The target is a conjugal transfer protein from Pseudomonas, possibly a single domain of it.

Target sequence: MLISALAQAETWVITDRAHPVTTPAGTRTILLDEQQRLEQQLSHELPSDPSQAASTIQSYLTTPAGKQLQNDLAKAQQGVTDAWSLGVTKIPAVVVDRRYVVYGEQDVSKALGLIERARSLPR

Starting binder sequence: MEEILKKIFEIAEKYGVGDLVVVYDKEDDPIINVEFFNDGELLGRIAEPVFSEEEGEKLLKEMEKVLKNR

This is the structural model for those sequences.
Amino acid sequence: MLISALAQAETWVITDRAHPVTTPAGTRTILLDEQQRLEQQLSHELPSDPSQAASTIQSYLTTPAGKQLQNDLAKAQQGVTDAWSLGVTKIPAVVVDRRYVVYGEQDVSKALGLIERARSLPR
Amino acid sequence: MEEILKKIFEIAEKYGVGDLVVVYDKEDDPIINVEFFNDGELLGRIAEPVFSEEEGEKLLKEMEKVLKNR
């Protein structure tokens, strides 16, 4: 079975909804505010009574939508961990192959061009 | 690296730079490329190797010099 040599540039964008970035297909976007958004979305659907809210959450988490929410929260938490492990200090950030970092560019295609230019600059 | 990047952003803010693009390679011979913009216009550009604290300080002084003179 032939596997074509796939030189897939792994492109991640680390940002939030206040700092939109133009991303091509295949780009992984890490939204640092995603966990908060998901928690707020859930809390708006809960009754005010704490015991009823707890019962509602427990029932919801057994549903396919609830399981999807748990998965989405885990992904959001992993995204924050991944951004932290890369040492990202500001957003928006474009990171290629977990190695090249561009801060301040809101267009991924342009950021890739900046990386290529920087790699060719003399010391 | 994180410390130098923080200072780069602080200097940019101090001199009222509208936008800042920083490009670097985390793993090999890191050269930090910094481009400064105001309203889409390039104000200046610095590229320096950052292997030591001394080289980091040089980059920061060059950045401040460029921005002070504009």
């Amino acid at each position: 079975m032939l596997i074509s040599a796939l030189a897939q540039a792994e492109t991640w964008v680390i940002t939030d909804r206040a700092h939109p970035v133009t991303t091509p297909a295949g780009t992984r976007t890490i939204l640092l505010d995603e966990q908060q958004r998901l928690e707020q979305q859930l809390s708006h659907e809960l009754p005010s009574d704490p015991s009823q809210a707890a019962s509602t959450i427990q029932s919801y988490l057994t549903t396919p939508a609830g399981k999807q929410l748990q998965n989405d929260l885990a992904k959001a938490q992993q995204g924050v961990t991944d951004a932290w492990s890369l040492g990202v200090t500001k957003i928006p950030a474009v990171v290629v192959d977990r190695r090249y970092v561009v801060y301040g560019e809101q267009d991924v295609s342009k950021a890739l061009g900046l990386i290529e230019r920087a790699r060719s600059l003399p010391r | 690296m994180e410390e130098i990047l923080k200072k780069i952003f602080e200097i940019a803010e101090k001199y009222g730079v509208g936008d800042l693009v920083v490009v670097y390679d985390k793993e090999d011979d890191p050269i930090i490329n910094v481009e400064f913009f105001n309203d889409g216009e390039l104000l200046g550009r610095i590229a320096e190797p950052v292997f030591s604290e001394e080289e980091g300080e040089k980059l920061l002084k060059e950045m401040e010099k460029v921005l002070k003179n504009r």

All structures and outcomes described here are computed predictions, and none has been tested in an experiment.

The first design changes binder Asp19 to Asn in the starting sequence, which serves as the reference until a variant outperforms it. The aspartate, on the binder's first strand, only grazes target Gly104. The replacement is predicted to be harmless, with no clear gain, and is not kept. Asn19 hydrogen-bonds to the backbone of target Gly104 and rests against target Leu114, but the loss of a salt bridge between binder Asp25 and target Arg99 may offset this.

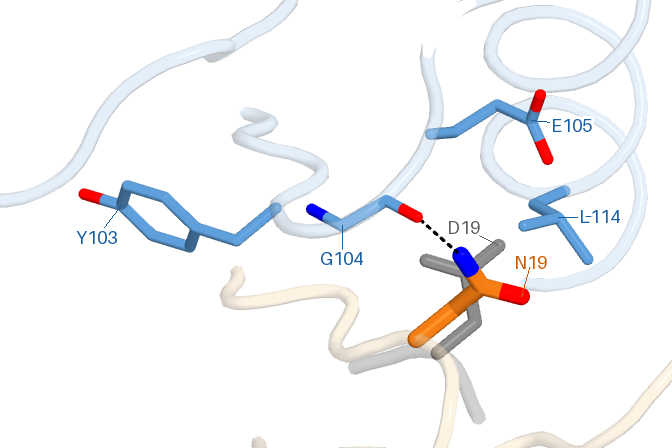
Asp19 to Asn near target Gly104 and Leu114, with the old side chain gray, the new one orange and target residues blue. Dashes in these pictures mark polar contacts in a single prediction; the discussion ignores those that don't recur across predictions.

The next design combines Phe9 to Ile in the first helix with Ile31 to Val in the second strand. Phe9 lies against target Lys90 and Tyr103, and Ile31 against target Arg123. The pair is predicted to bind worse. No reliable pose emerges, so lost packing from the smaller side chains is only a possible explanation.

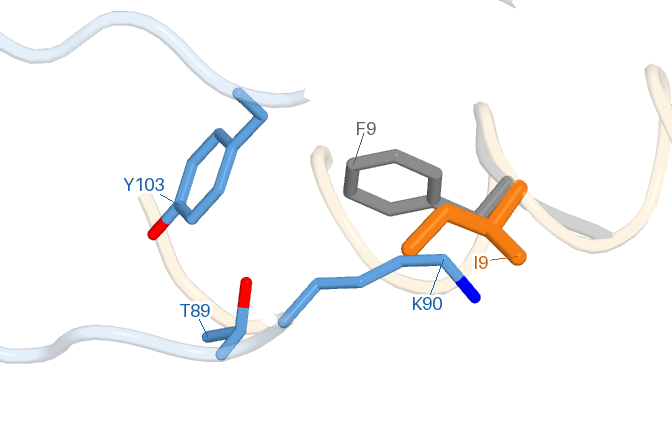
Phe9 to Ile, laid onto the reference pose near target Lys90 and Tyr103.

Asp25 to Ile alters a binder loop residue that touches target Tyr100 and forms the salt bridge with target Arg99. This is predicted to destabilize the complex. The variant cannot be placed with confidence, though isoleucine has no charge with which to pair with arginine.

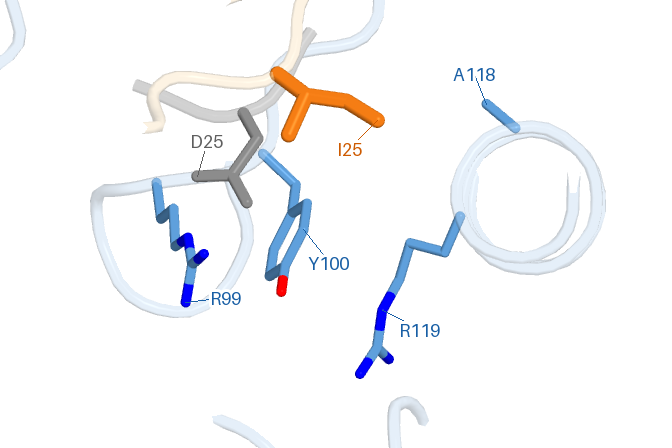
Asp25 to Ile beside target Arg99 and Tyr100.

Val23 to Ala comes together with Arg45 to Pro. Val23, on the first strand, contacts target Val102, Ile115 and Ala118, while Arg45, on the third, sits near the like-charged target Arg117. Predicted binding is about the same, and the reference stands. The binder shifts, leaving Ala23 brushing target Val101 and Val102 and Pro45 without a lasting contact. Reduced repulsion may balance reduced packing.

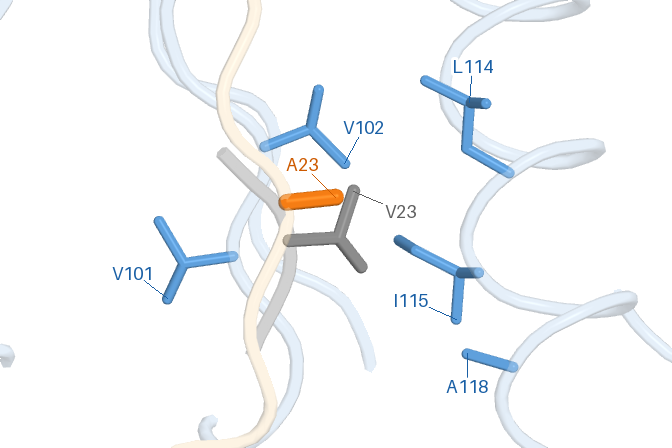
Val23 to Ala among target Val102, Ile115 and Ala118.

Another design joins Gly18 to Lys with Arg45 to Glu. Gly18, on the first strand, has no consistent partner, and Arg45 lies near target Arg117. The combination is predicted to be helpful and becomes the reference. Lys18 skims target Tyr103 and Gly104, and Glu45 skims target Leu121. Binder Leu20 and Tyr24 gain backbone hydrogen bonds with target Tyr103 and Arg99, respectively, although binder Asp25 loses its salt bridge. Better strand pairing or charge relief could be responsible, and neither replacement can be credited alone.

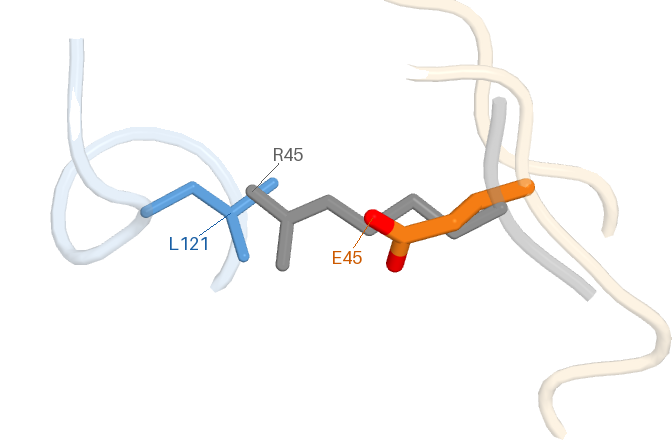
Arg45 to Glu near target Leu121, with the old binder laid onto the new pose.

On the binder's second strand, Ile32 to Gln is paired with Phe37 to Gln. Ile32 lightly touches target Arg99 and Arg123, whereas Phe37 packs against target Leu114 and Arg117. The design is predicted to bind worse. It adopts a different pose, with Gln32 against target Ala118 and Gln37 just reaching target Lys110. Removing an aromatic ring from the target's helix is a plausible cause, though it is not tested separately.

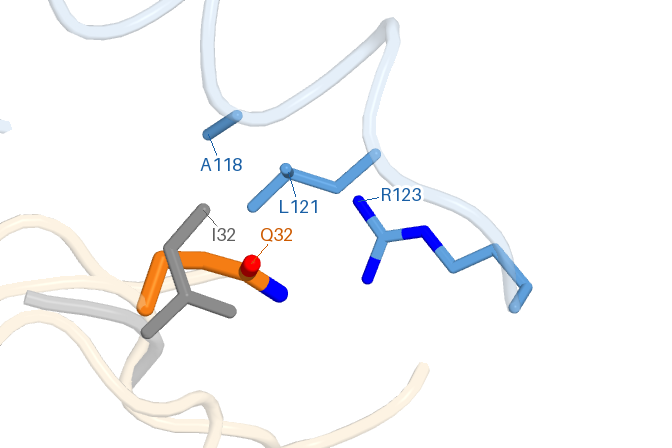
Ile32 to Gln near target Ala118 and Arg123, with the old binder laid onto the new pose.

Asp19 to Tyr replaces a binder side chain that now lies close to the negative charge of target Glu105. The replacement is predicted to be harmful. Tyr19 hydrogen-bonds to that glutamate and also packs against target Gly104 and Leu114. These contacts look favorable and do not explain the result.

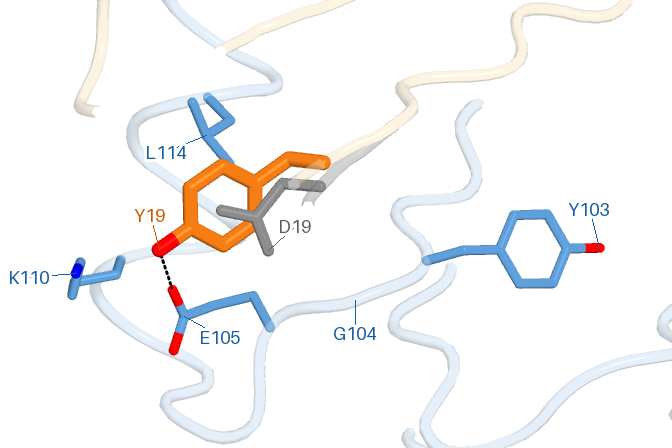
Asp19 to Tyr beside target Gly104, Glu105 and Leu114.

Asp19 to Asn is now made in the current reference, removing the same charge near target Glu105. It is predicted to stabilize the complex and is carried forward. Asn19 hydrogen-bonds to the backbone of target Gly104 and contacts target Leu114. The neutral amide probably relieves repulsion while preserving shape. That repulsion is not seen in the starting pose, which may be why the same replacement makes no difference there.

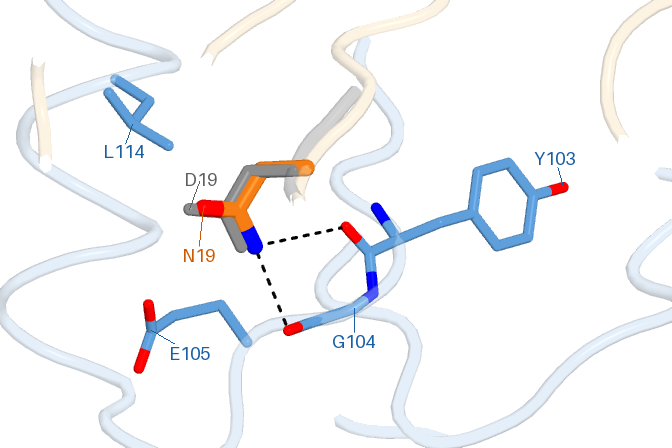
Asp19 to Asn beside target Gly104, Glu105 and Leu114.

Leu20 to Arg changes the neighboring binder residue, whose backbone pairs with that of target Tyr103. This design is predicted to bind far worse. Arg20 forms a salt bridge with target Glu105 and touches target Leu114, but in a different pose. The new charge pair apparently cannot make up for leaving the earlier arrangement.

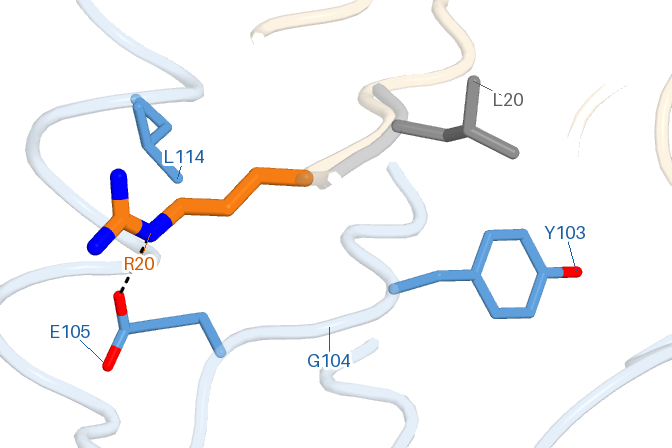
Leu20 to Arg with target Tyr103, Glu105 and Leu114.

Glu35 to Phe alters a second-strand residue in only faint contact with target Ala118. The replacement is predicted to be helpful and joins the reference. Phe35 packs against target Ala118 and Leu121, a nonpolar patch that likely suits a hydrophobic ring better than a carboxylate.

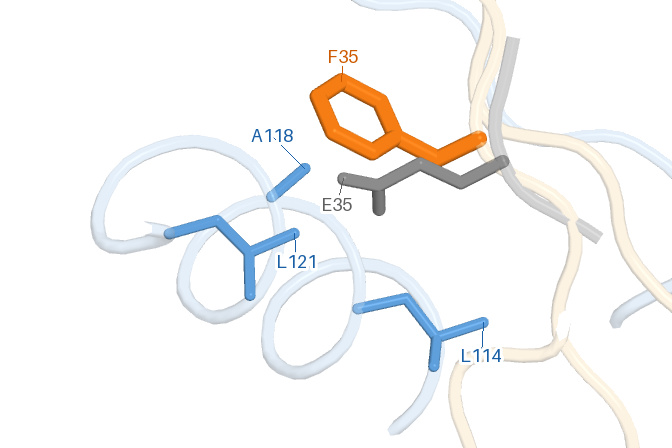
Glu35 to Phe near target Ala118 and Leu121.

Phe35 to Leu then exchanges the ring on target Ala118 and Leu121 for a smaller aliphatic group. The predicted effect is neutral, so Phe35 stays. Leucine reaches the same residues, suggesting that this patch needs hydrophobic cover but not necessarily an aromatic ring.

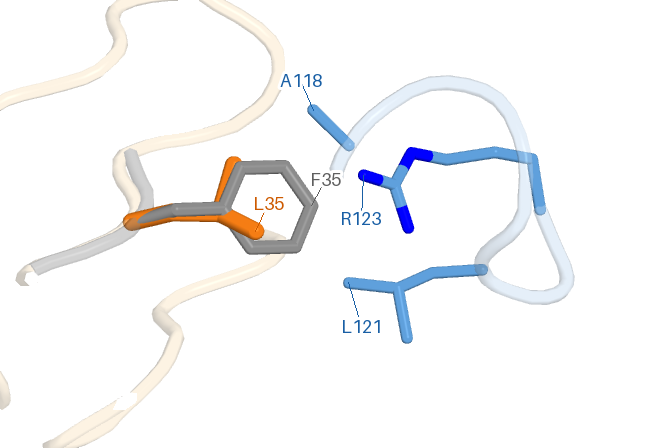
Phe35 to Leu near target Ala118 and Leu121.

Ile32 to Gln is next made alone, at a binder position that grazes target Arg99. It is predicted to be harmless but no better, and is not adopted. Gln32 hydrogen-bonds to the arginine, perhaps gaining little over bonding to water. This points toward Phe37 to Gln as the trouble in the earlier pair, although the reference has since changed.

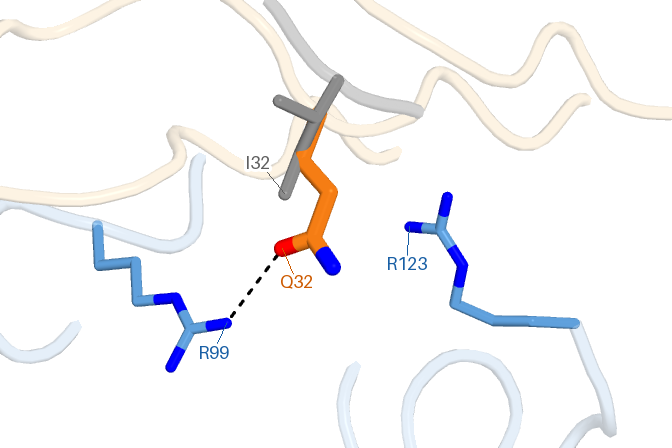
Ile32 to Gln with target Arg99 and Arg123.

The following design combines Tyr24 to Ile with Glu45 to Arg. Tyr24, in the loop after the first strand, lies against target Arg99 and Val101 and hydrogen-bonds to the backbones of target Leu86 and Arg99. Glu45 skims target Leu121. Together the replacements are predicted to stabilize the complex, and both are kept. Ile24 retains the backbone pairing and nestles among target Leu86, Arg99 and Val101, while Arg45 hydrogen-bonds to the backbone of target Pro122. Either may contribute, and the return of Arg45 suggests that a residue's value depends on its surroundings.

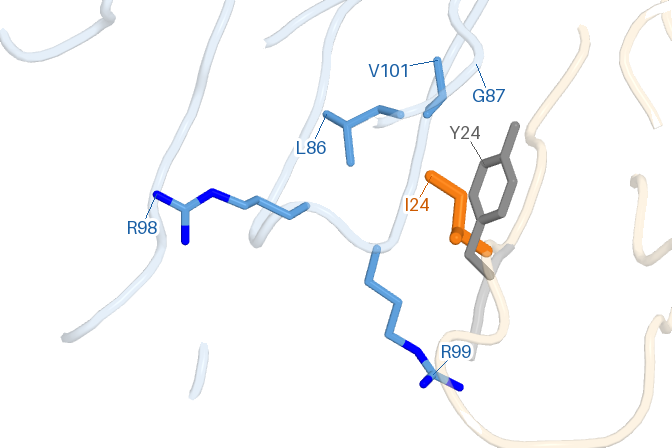
Tyr24 to Ile among target Leu86, Arg99 and Val101.

Val22 to Trp is tried with Ile24 to Asp. Val22 pairs with the backbone of target Val101 and touches target Tyr103, and Ile24 contacts target Leu86, Arg99 and Val101. The combination is predicted to be harmful. Backbone pairing survives at both positions, but Trp22 packs against target Val101 instead of Tyr103, and Asp24 keeps only target Arg99. Poorer nonpolar fit is the likely cost.

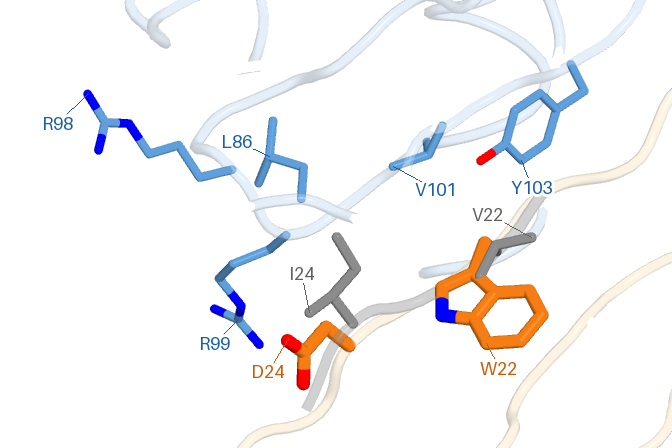
Val22 to Trp and Ile24 to Asp with target Leu86, Arg99, Val101 and Tyr103.

Val21 to Trp accompanies Ile24 to Tyr. Val21, on the first strand, sits against target Val102 and Leu114, and Ile24 against target Leu86, Arg99 and Val101. The design is predicted to destabilize the complex severely. Trp21 finds no lasting contact, Tyr24 packs only against target Val101, and binder Asn19 loses its hold on target Tyr103 and Leu114. Tryptophan may be too bulky for the valine's place, though its effect is not isolated.

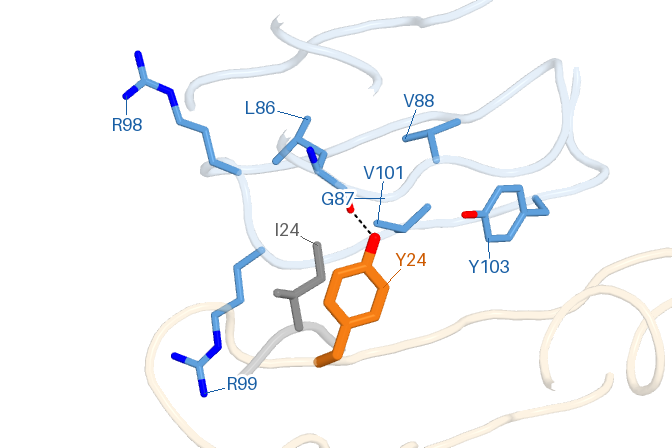
Ile24 to Tyr near target Leu86, Arg99 and Val101.

Asn19 to Thr and Leu20 to Trp change adjacent binder residues. Asn19 bonds to the backbone of target Tyr103 and Gly104, while Leu20 pairs with and leans on that tyrosine. Predicted binding is much worse. Thr19 keeps the bond to target Gly104 but not Tyr103, and Trp20 adds contact with target Lys90. Farther away, binder Glu2 parts from target Thr89 and binder Ile24 from target Leu86, so the local changes may disturb the wider fit.

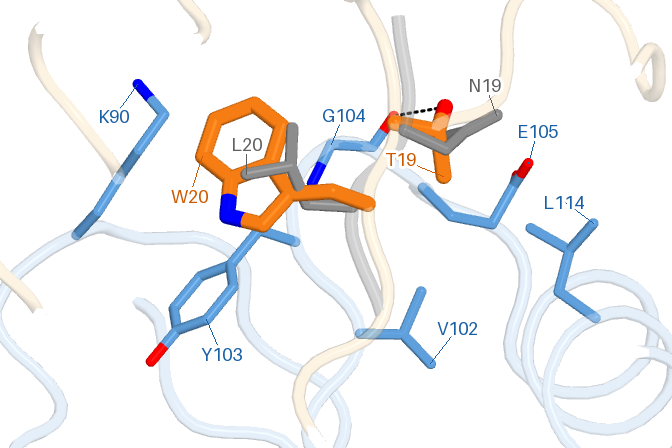
Asn19 to Thr and Leu20 to Trp with target Lys90, Tyr103 and Gly104.

Asn19 to Arg is combined with Leu42 to Ala. Besides its bonds to the target backbone, Asn19 touches target Leu114, and Leu42, on the third strand, touches target Leu121. The design is predicted to bind about as well as the reference, which is retained. The pose shifts, Arg19 forms a salt bridge with target Glu105, and Ala42 loses contact. The salt bridge and new packing by the binder's first helix may compensate for lost strand contacts.

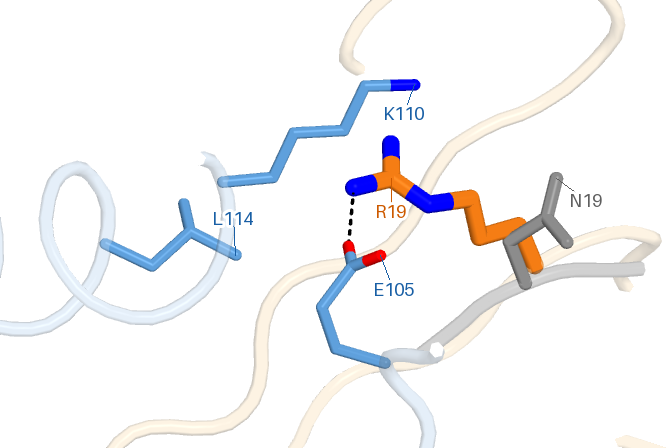
Asn19 to Arg near target Glu105 and Leu114, with the old binder laid onto the new pose.

Asn19 to Met replaces the amide that bonds to target Tyr103 and Gly104 with a flexible nonpolar chain. This is predicted to be very harmful. Met19 contacts target Gly104 and Leu114 without hydrogen bonding, and binder Leu20, Val23 and Ile24 each lose some packing. A well-placed polar contact here probably helps seat the whole strand.

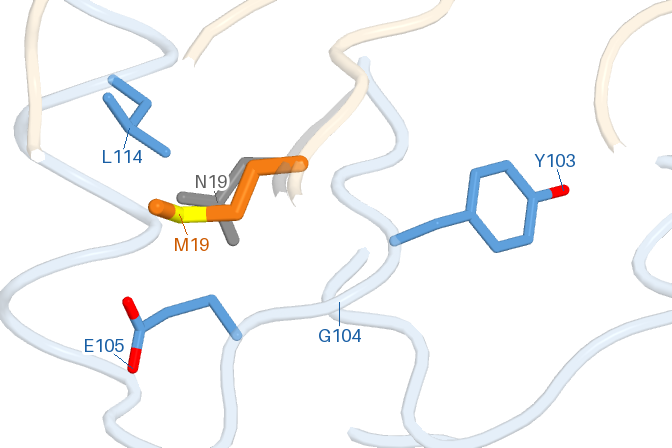
Asn19 to Met beside target Tyr103, Gly104 and Leu114.

Val22 to Tyr is paired with Ile24 to Phe. Val22 rests on target Tyr103, and Ile24 on target Leu86, Arg99 and Val101. This variant is predicted to bind far worse. Both positions keep their backbone bonds, but Tyr22 packs against target Val101, Phe24 no longer does, and binder Leu20 loses its packing with target Tyr103. The rings seem to fit less well than compact branched side chains, though their separate effects are unknown.

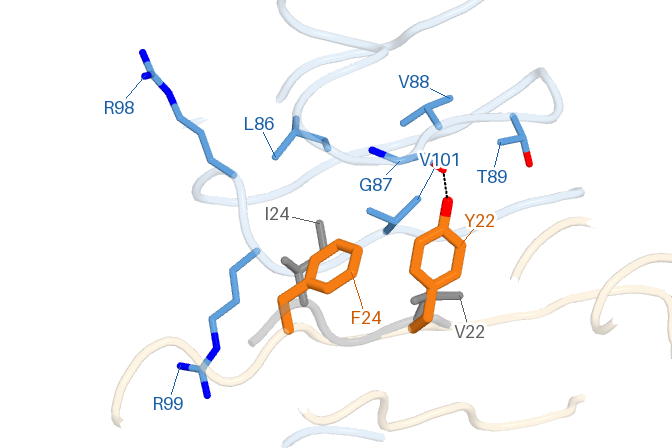
Ile24 to Phe and Val22 to Tyr with target Leu86, Arg99 and Val101.

The best design overall carries Gly18 to Lys, Asp19 to Asn, Tyr24 to Ile and Glu35 to Phe, with position 45 back at its original arginine. It is predicted to bind far better than the start, and its interface is modelled with confidence.

Final binder sequence: MEEILKKIFEIAEKYGVKNLVVVIDKEDDPIINVFFFNDGELLGRIAEPVFSEEEGEKLLKEMEKVLKNR

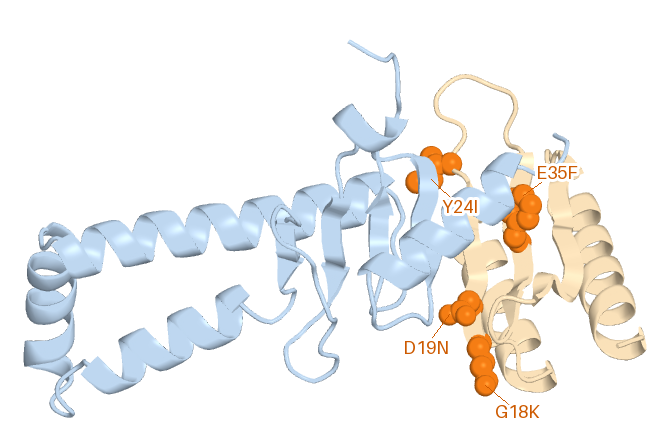
The final complex, with the target pale blue, the binder pale orange and side chains that differ from the start as orange spheres.

Against this target, the predictions favor a binder whose residues 19 to 24 run along the target strand from Arg99 to Tyr103, with backbone pairing at binder positions 20, 22 and 24. Modest aliphatic side chains suit this stretch: Leu20, Val21, Val22 and Ile24. At binder position 19 they favor asparagine, which bonds to the target backbone without placing a negative charge beside target Glu105. Arginine there is tolerated in a shifted pose when paired with Ala42.

The predictions also favor hydrophobic cover over target Leu114, Ala118 and Leu121, supplied by binder Phe37 and by phenylalanine or leucine at position 35. Binder Phe9, against target Lys90 and Tyr103, appears worth keeping, although it and Phe37 are changed only alongside other residues. In the binder, the predictions argue against arginine at 20, methionine or tyrosine at 19, isoleucine at 25, and combinations that put large aromatic rings at 20 to 22, even when such replacements add a contact of their own.